# Side-chain changes in an antibody against a phenylalanine--tRNA ligase domain

The target was the B5 domain of the phenylalanine--tRNA ligase beta subunit from *Corynebacterium efficiens*.

Target sequence: PTMPSITMPVSRPSELAGVEYSPETVVARLEEVGCTVSVNGDVLTVVPPTWRSDLTMAADLVEEVLRLEGLEAIPT

Starting antibody Fv, numbered sequentially along each chain: VH: QVKLVQSGAEVKKPGASVKVSCKASGYTFTKGFLAWVRQAPGQGLEWIGEIRPRYGSTNYAQKFQGRATMTADTSTSTVYMELSSLRSEDTAVYYCARRVLFDNAMAVWGQGTTVTVSS VL: DIQMTQSPSSLSASVGDRVTITCQASQDINGFLNWYQQKPGKAPKLLIYYASRLESGVPSRFSGSGSGTDYTFTISSLQPEDIATYYCQQDYRYPYTFGGGTKVEIK

Co-folded model of the target and the binder:
């Protein structure tokens, strides 16, 4: 089956999280999840990997960014 | 089937508060957002704000900042919107709504809750 | 806040007519614009999202187009059941504001 294409503003993760993330950070984290990411101006188009059928909307992608950023931000 | 079922009509006096509920079913409650939109008699739609149930995080239109409070109860799959310091211009139908951009799911709106503010 | 200016505020057309409604944003919203239909006494219904994508189950006579600040909603052949008020909404940036609405009536 074809995986859905999710479209969102590049700024959506920052807007929803209330924390500034660079476009580069957002793209990098989504690619780490296994997503294919295209950027056109302020618009991201994201295709999740076939093993992540739970990623169906922009909010799911934002959650992944937040999860990965939170893990690396945890102090020792 | 995805459903949003809202609490019943309310009649309040100026200065009071109202708390409207929106019970979700048919999907994973913590996934996505629930928005609140109101419509005064004979008027257009006005976005109040939204809540992300997973984290309880909210965003409100400036007009409602300080008067609107949205909360989510994941154990009952219910979102609440409380509006304080009511005025006659707050008389409206209040809708909760969920937006799904993909997955063949349709955007889903509650039936609306009529709130009447009169002395 | 991004203001959405919708026109006309009302219109009257015959069954079979092509109906066009416009929506202008006060700043570039990059295609993040939705169209809703609301029939009297009912909750709004999503018809179109991301400017031109038709929601599942929505008849193909409904379409949307546009980019930047200027967006258009079209009913290719007006039907009696299309009597409603139509609203645009941007979801590019909080708060996700609505246009003022366009009431469509059958003449």
């Amino acid at each position: 089956p074809t995986m859905p294409s999710i479209t969102m503003p590049v700024s959506r993760p920052s807007e929803l999280a209330g924390v500034e993330y660079s476009p580069e950070t957002v793209v990098a984290r989504l690619e780490e999840v296994g997503c294919t990411v295209s950027v056109n101006g302020d618009v991201l188009t994201v295709v999740p990997p076939t093993w992540r059928s739970d990623l169906t909307m922009a909010a799911d992608l934002v959650e992944e960014v937040l999860r990965l950023e939170g893990l690396e931000a945890i102090p020792t | 089937q995805v459903k949003l079922v809202q609490s019943g009509a309310e009649v309040k006096k100026p200065g009071a508060s109202v708390k409207v509920s929106c019970k979700a079913s048919g999907y994973t409650f913590t996934k996505g957002f629930l928005a609140w939109v109101r419509q005064a008699p004979g008027q257009g739609l006005e976005w109040i704000g939204e809540i992300r149930p997973r984290y309880g995080s909210t965003n409100y239109a400036q007009k409602f900042q300080g008067r609107a409070t949205m909360t989510a109860d994941t154990s009952t799959s219910t979102v609440y919107m409380e509006l304080s310091s009511l005025r006659s211009e707050d008389t409206a139908v209040y809708y909760c709504a969920r937006r799904v951009l993909f997955d063949n799911a349709m955007a889903v709106w509650g039936q609306g809750t009529t709130v009447t503010v009169s002395s | 806040d991004i203001q959405m200016t919708q026109s006309p505020s009302s219109l009257s057309a015959s069954v079979g007519d092509r109906v066009t409604i416009t929506c202008q944003a006060s700043q570039d919203i990059n295609g993040f614009l939705n169209w809703y239909q609301q029939k009297p006494g009912k909750a709004p219904k999503l018809l179109i999202y991301y400017a031109s994508r038709l929601e599942s189950g929505v008849p193909s006579r409904f379409s949307g187009s546009g980019s930047g600040t200027d967006y258009t909603f079209t009913i290719s052949s007006l039907q009696p059941e299309d009597i409603a008020t139509y609203y645009c909404q941007q979801d590019y940036r909080y708060p996700y504001t609505f246009g003022g609405g366009t009431k469509v009536e059958i003449k």

Every structure and effect described here came from a computed prediction of the interface, not from a measurement.

## Round 1

Heavy-chain E50M and Y55P, combined with light-chain F32P and R93Q, were predicted to diminish binding and were dropped. Light-chain F32 in CDR-L1 had rested against target T7, M8, P9 and V43, while the other three residues had made little or no contact. The variant could not be placed reliably. Losing that ring or adding two backbone-restricting prolines may have been responsible.

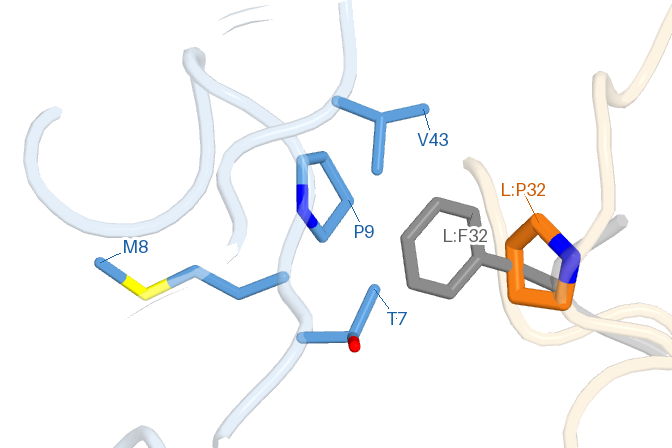
Light-chain F32P overlaid on the parent pose near target T7, M8, P9 and V43, with the old side chain gray, the new one orange and target residues blue. The close-ups each come from a single predicted structure, whose polar contacts are dashed; the description keeps to bonds found in a majority of the models.

## Round 2

With heavy-chain R52F, F102R and D103Y plus light-chain R93Y, the antibody was expected to be a much weaker binder, so the parent sequence stayed. Heavy-chain R52 had hydrogen-bonded to the backbone of target A59. In CDR-H3, F102 had covered target P4, S5, I6 and T56, and D103 had also met T56. No dependable pose emerged to show which change mattered.

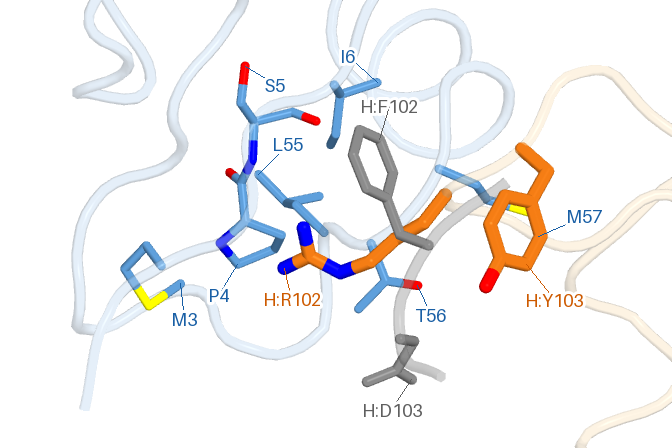
Heavy-chain F102R and D103Y overlaid on the parent pose near target P4, S5, I6 and T56.

## Round 3

Heavy-chain R52Y and light-chain Y92F together were predicted to boost binding and entered the parent sequence. In CDR-H2, arginine's bond to the target A59 backbone gave way to a tyrosine that lay against target L16, A59 and E63 and hydrogen-bonded to E63. A hydroxyl-tipped ring plausibly suited this partly nonpolar, partly acidic helical surface. Light-chain position 92 kept its contact with target P9, though neither change was tested alone.

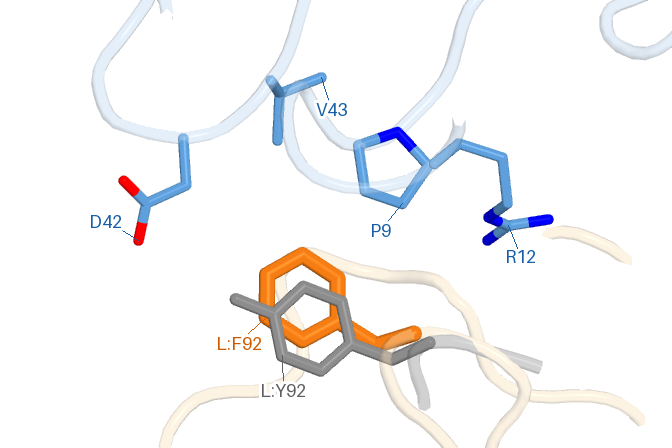
Light-chain Y92F beside target P9, R12, D42 and V43.

## Round 4

Heavy-chain Y52K was predicted to diminish binding sharply and was discarded. Tyrosine had spanned target L16, A59 and E63, whereas the lysine variant's position was uncertain. Although lysine can pair with glutamate, its flexible chain apparently could not replace the ring.

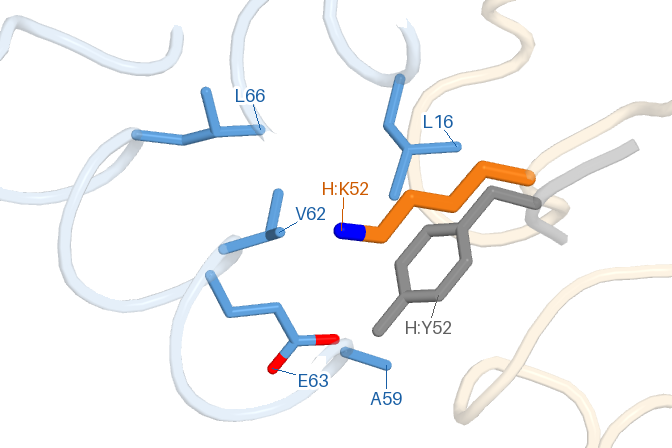
Heavy-chain Y52K with target L16, A59, V62, E63 and L66.

## Round 5

Heavy-chain G32K and F102W with light-chain Y50K and Y94R gave what was expected to be a far weaker binder, and none was kept. Heavy-chain G32 had grazed target M57 and A59, and heavy-chain F102 had met target T56. Light-chain Y50 and Y94 had leaned on target T7 and E15, respectively. Without a trustworthy pose, the cost of losing two tyrosines could not be separated from that of added charge or bulk.

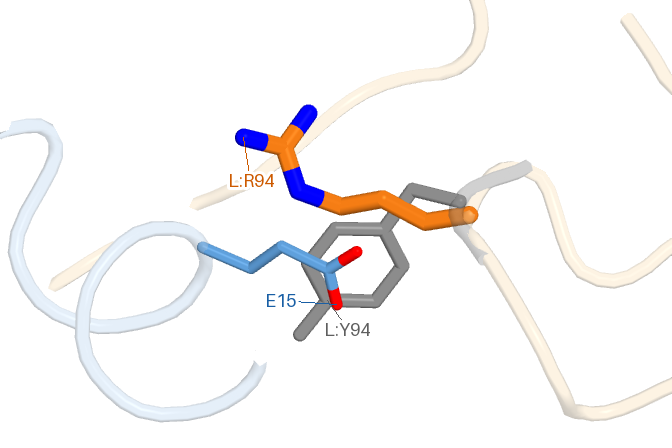
Light-chain Y94R overlaid on the parent pose beside target E15.

## Round 6

The single change heavy-chain R99Q was predicted to boost binding and was carried forward. This CDR-H3 arginine had sat near target R12, putting two positive charges together. The neutral glutamine made no consistent contact at this stage, so the benefit probably came from relieving repulsion. Heavy-chain F33 also regained contact with target A59, and light-chain Y94 a backbone hydrogen bond with target E15.

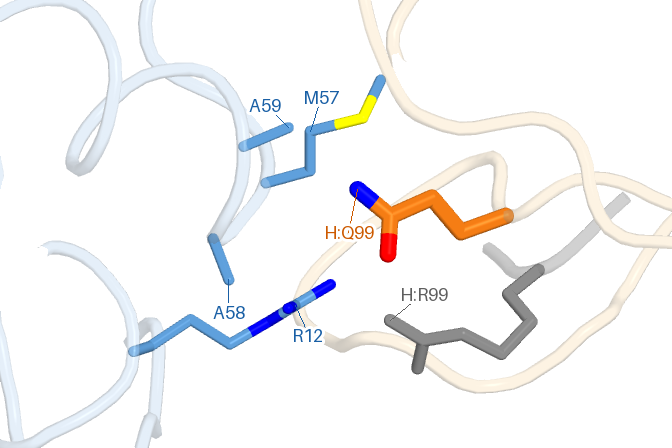
Heavy-chain R99Q near target R12, M57, A58 and A59.

## Round 7

The heavy-chain G32W variant was expected to be a weaker binder and was set aside. In CDR-H1, tryptophan pressed against target M57, which glycine had only brushed. However, its neighbors K31 and F33 lost, respectively, a hydrogen bond to the target D54 backbone and contact with target A59. Heavy-chain E50 also came near the like-charged target E15. The large ring may have shifted the surrounding interface.

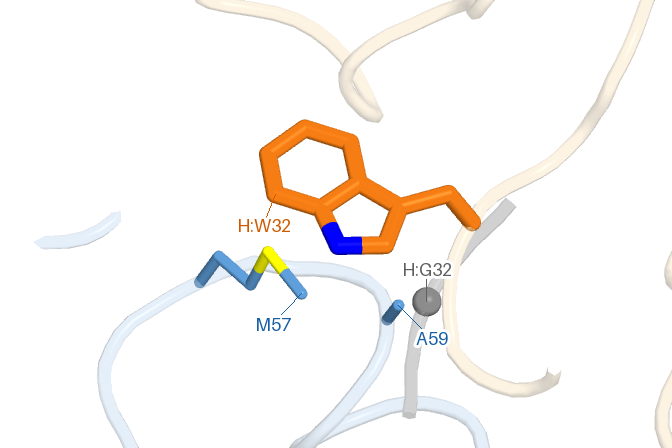
Heavy-chain G32W beside target M57 and A59.

## Round 8

Heavy-chain S57L was predicted to boost binding and joined the parent sequence. The small, polar CDR-H2 serine had scarcely reached target L16. Leucine settled against both target L16 and I74, probably burying more of this hydrophobic patch.

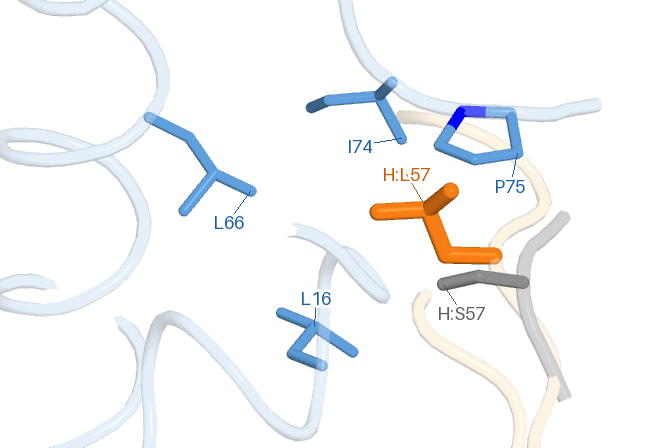
Heavy-chain S57L with target L16, L66, I74 and P75.

## Round 9

A variant carrying heavy-chain Y55R, R98Q and L101F and light-chain R93K was expected to be a stronger binder and became the parent sequence. In CDR-H2, R55 replaced tyrosine's hydrogen bond to target E63 with a salt bridge and preserved contact with target L71. The other three new residues touched the target lightly at most. Elsewhere, heavy-chain F33 reached target V62, and heavy-chain D103 bonded to the target T7 backbone. The charge pair was a plausible contributor, but its effect was not isolated.

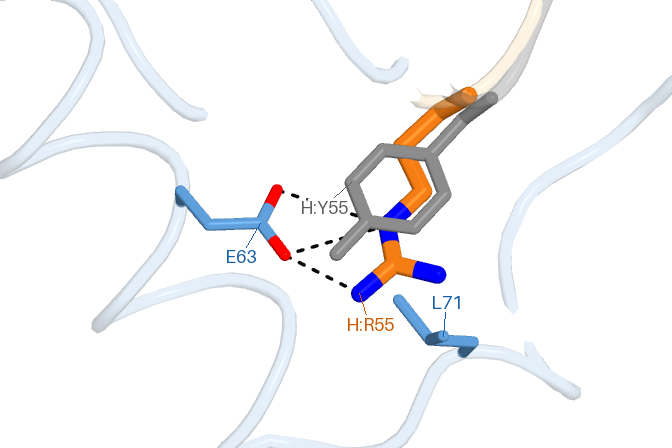
Heavy-chain Y55R beside target E63 and L71.

## Round 10

Heavy-chain R54K and light-chain R53K left predicted binding about the same and were not adopted. Heavy-chain K54 retained the salt bridge with target E63, suggesting that either positive side chain could serve. Light-chain K53 in CDR-L2 lost arginine's hydrogen bond to target T7 at little apparent cost.

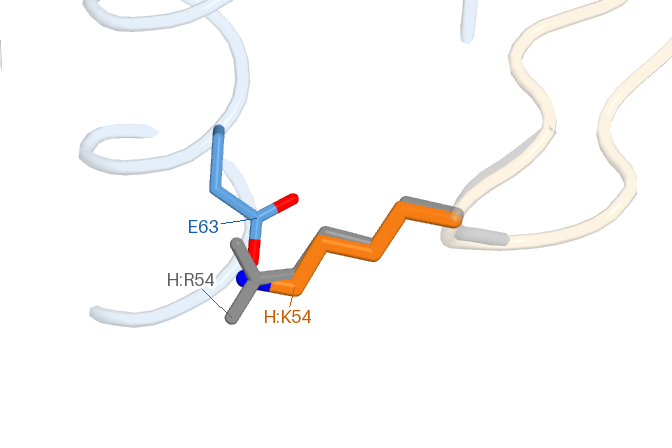
Heavy-chain R54K beside target E63.

## Round 11

Together, heavy-chain Y52R, Q99D and D103L and light-chain F92Y were predicted to diminish binding greatly, and the parent sequence stood. Heavy-chain R52 met target A59 but lacked tyrosine's contacts with target L16 and E63. In CDR-H3, D99 only skimmed target M57, where glutamine had by now settled, and L103 lost hold of target I6 and T7. A new hydrogen bond from light-chain Y92 to target D42 evidently did not compensate.

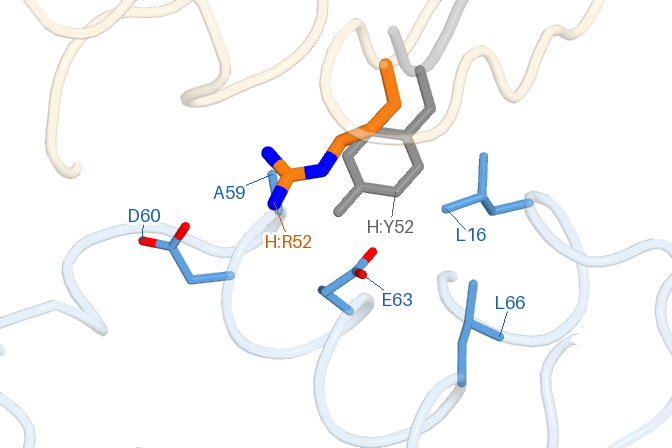
Heavy-chain Y52R with target L16, A59, D60, E63 and L66.

## Round 12

Heavy-chain F33I was expected to give a comparable binder and was not retained. The CDR-H1 phenylalanine had touched target R12, L16, A59 and V62, while isoleucine reached only L16 and A59. The smaller side chain seemed sufficient, perhaps helped by a new contact between heavy-chain R55 and target L66.

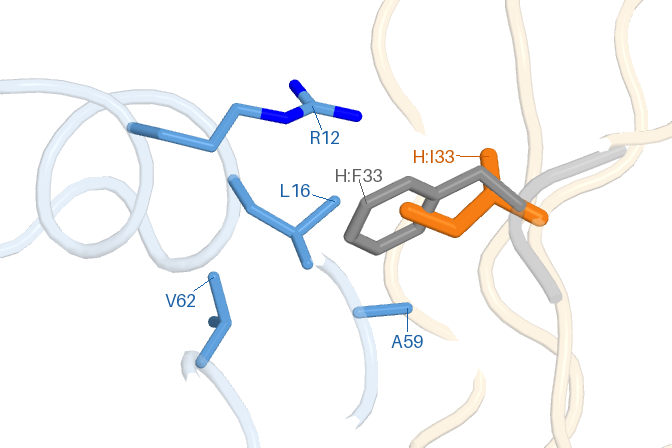
Heavy-chain F33I among target R12, L16, A59 and V62.

## Round 13

The change heavy-chain D103P was predicted to diminish binding and was rejected. This CDR-H3 aspartate had lain against target strand residues I6 and T7, hydrogen-bonding to the T7 backbone. Proline hardly reached T7. Its side chain could not form that bond, and its rigidity may also have constrained the loop.

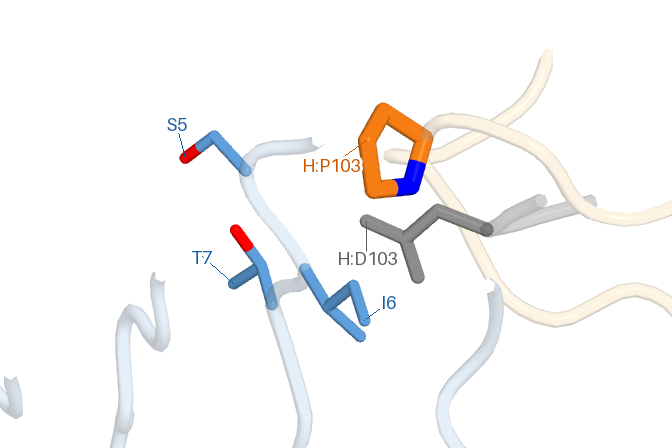
Heavy-chain D103P beside target S5, I6 and T7.

## Round 14

Predicted binding held roughly steady with heavy-chain F33Q and F102L, so the parent sequence remained. Of the ring's contacts, heavy-chain Q33 kept only target L16, and heavy-chain L102 no longer rested on target T56. Heavy-chain L57 also lost target I74. The contacts did not explain why these losses cost so little.

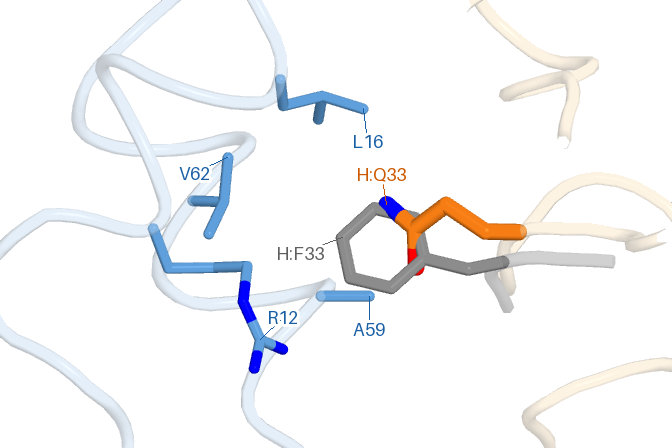
Heavy-chain F33Q among target R12, L16, A59 and V62.

## Round 15

Heavy-chain K31H made little difference to predicted binding and was not kept. The CDR-H1 lysine had formed a salt bridge with target D60 and a hydrogen bond to the target D54 backbone. Histidine instead bonded to target T56 while staying against M57. That bond, with a new backbone bond between heavy-chain F102 and target T56, may have offset the losses.

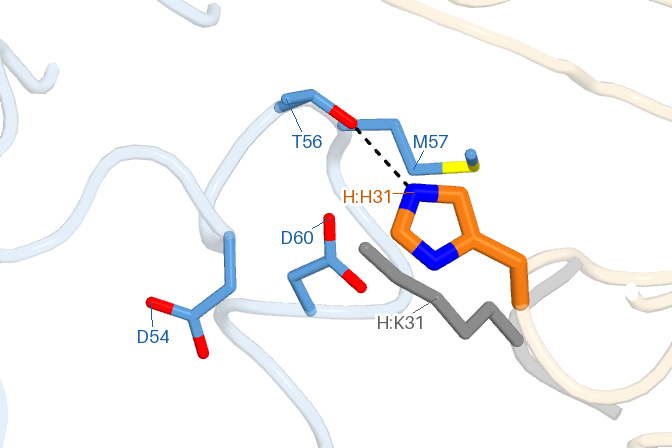
Heavy-chain K31H with target D54, T56, M57 and D60.

## Round 16

Heavy-chain Y52K, tried on the updated parent sequence, was expected to make a much weaker binder and was dropped. Lysine only brushed target A59 and E63, giving up tyrosine's contact with L16 and hydrogen bond to E63 without forming a salt bridge. Heavy-chain K31 and F33 lost contacts too, suggesting that the tyrosine had helped seat the neighboring loop.

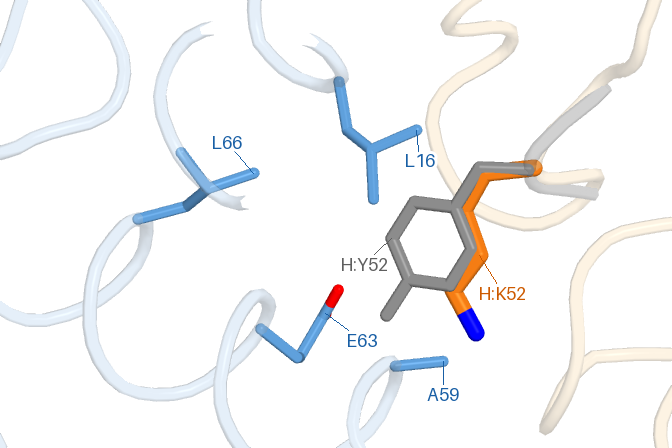
Heavy-chain Y52K near target L16, A59, E63 and L66.

## Round 17

With heavy-chain F102N, predicted binding was essentially unchanged, and the parent sequence was retained. Phenylalanine had rested on target T56, whereas asparagine made only glancing contact with target I6, T56 and M57. This CDR-H3 ring therefore appeared dispensable at this stage.

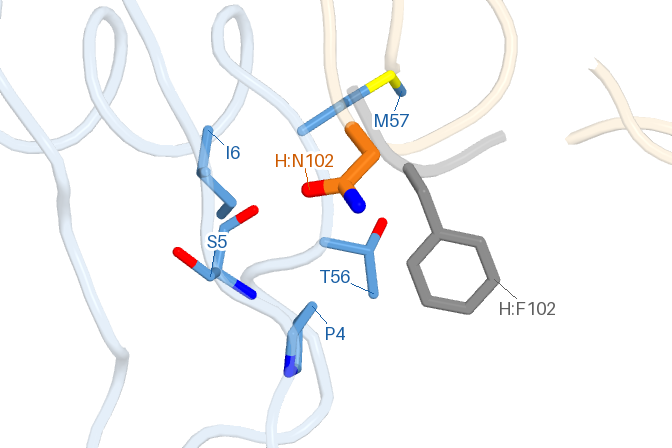
Heavy-chain F102N near target P4, S5, I6, T56 and M57.

## The final design and what the predictions favored

The best design came from round 9 and was expected to be a far stronger binder than the starting antibody, with a confidently modelled interface. It carried heavy-chain R52Y, Y55R, S57L, R98Q, R99Q and L101F, and light-chain Y92F and R93K.

Final sequence: VH: QVKLVQSGAEVKKPGASVKVSCKASGYTFTKGFLAWVRQAPGQGLEWIGEIYPRRGLTNYAQKFQGRATMTADTSTSTVYMELSSLRSEDTAVYYCAQQVFFDNAMAVWGQGTTVTVSS VL: DIQMTQSPSSLSASVGDRVTITCQASQDINGFLNWYQQKPGKAPKLLIYYASRLESGVPSRFSGSGSGTDYTFTISSLQPEDIATYYCQQDFKYPYTFGGGTKVEIK

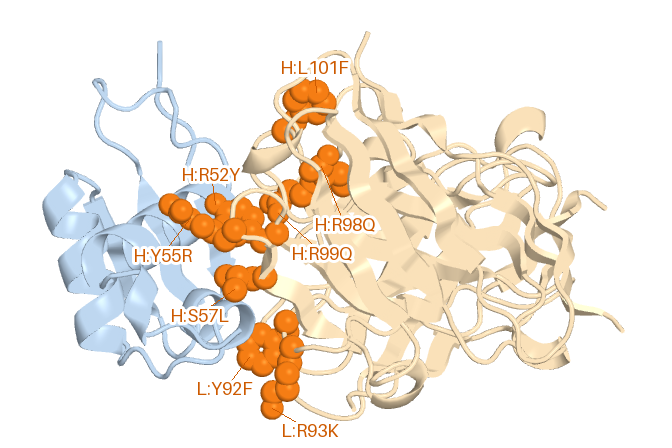
The whole final complex, with the target pale blue, the binder pale orange and side chains that differ from the start as orange spheres.

The predictions favored a CDR-H2 that matched both the nonpolar and the acidic parts of the target's helices. The clearest preferences were tyrosine at heavy-chain 52, reaching target L16 and E63, and a hydrophobic leucine at heavy-chain 57, against target L16 and I74. Positive side chains at heavy-chain 54 and 55 paired with target E63, though their individual value was not established.

In CDR-H3, the predictions preferred neutral glutamine to arginine at position 99, near target R12, and a hydrogen-bonding aspartate to proline at 103, beside target T7. Light-chain aromatics completed the modelled interface, although none was changed alone: F32, Y50 and F92 covered the region around target T7 to P9, while Y94 and Y96 hydrogen-bonded with target R12 and E15.

Heavy-chain 31, 33 and 102 were more forgiving, accepting histidine at 31, isoleucine or glutamine at 33, and leucine or asparagine at 102. The predictions argued against bulk at heavy-chain 32, proline at heavy-chain 103, a positive charge facing target R12 and, most strongly, trading heavy-chain Y52 for a flexible, positively charged side chain.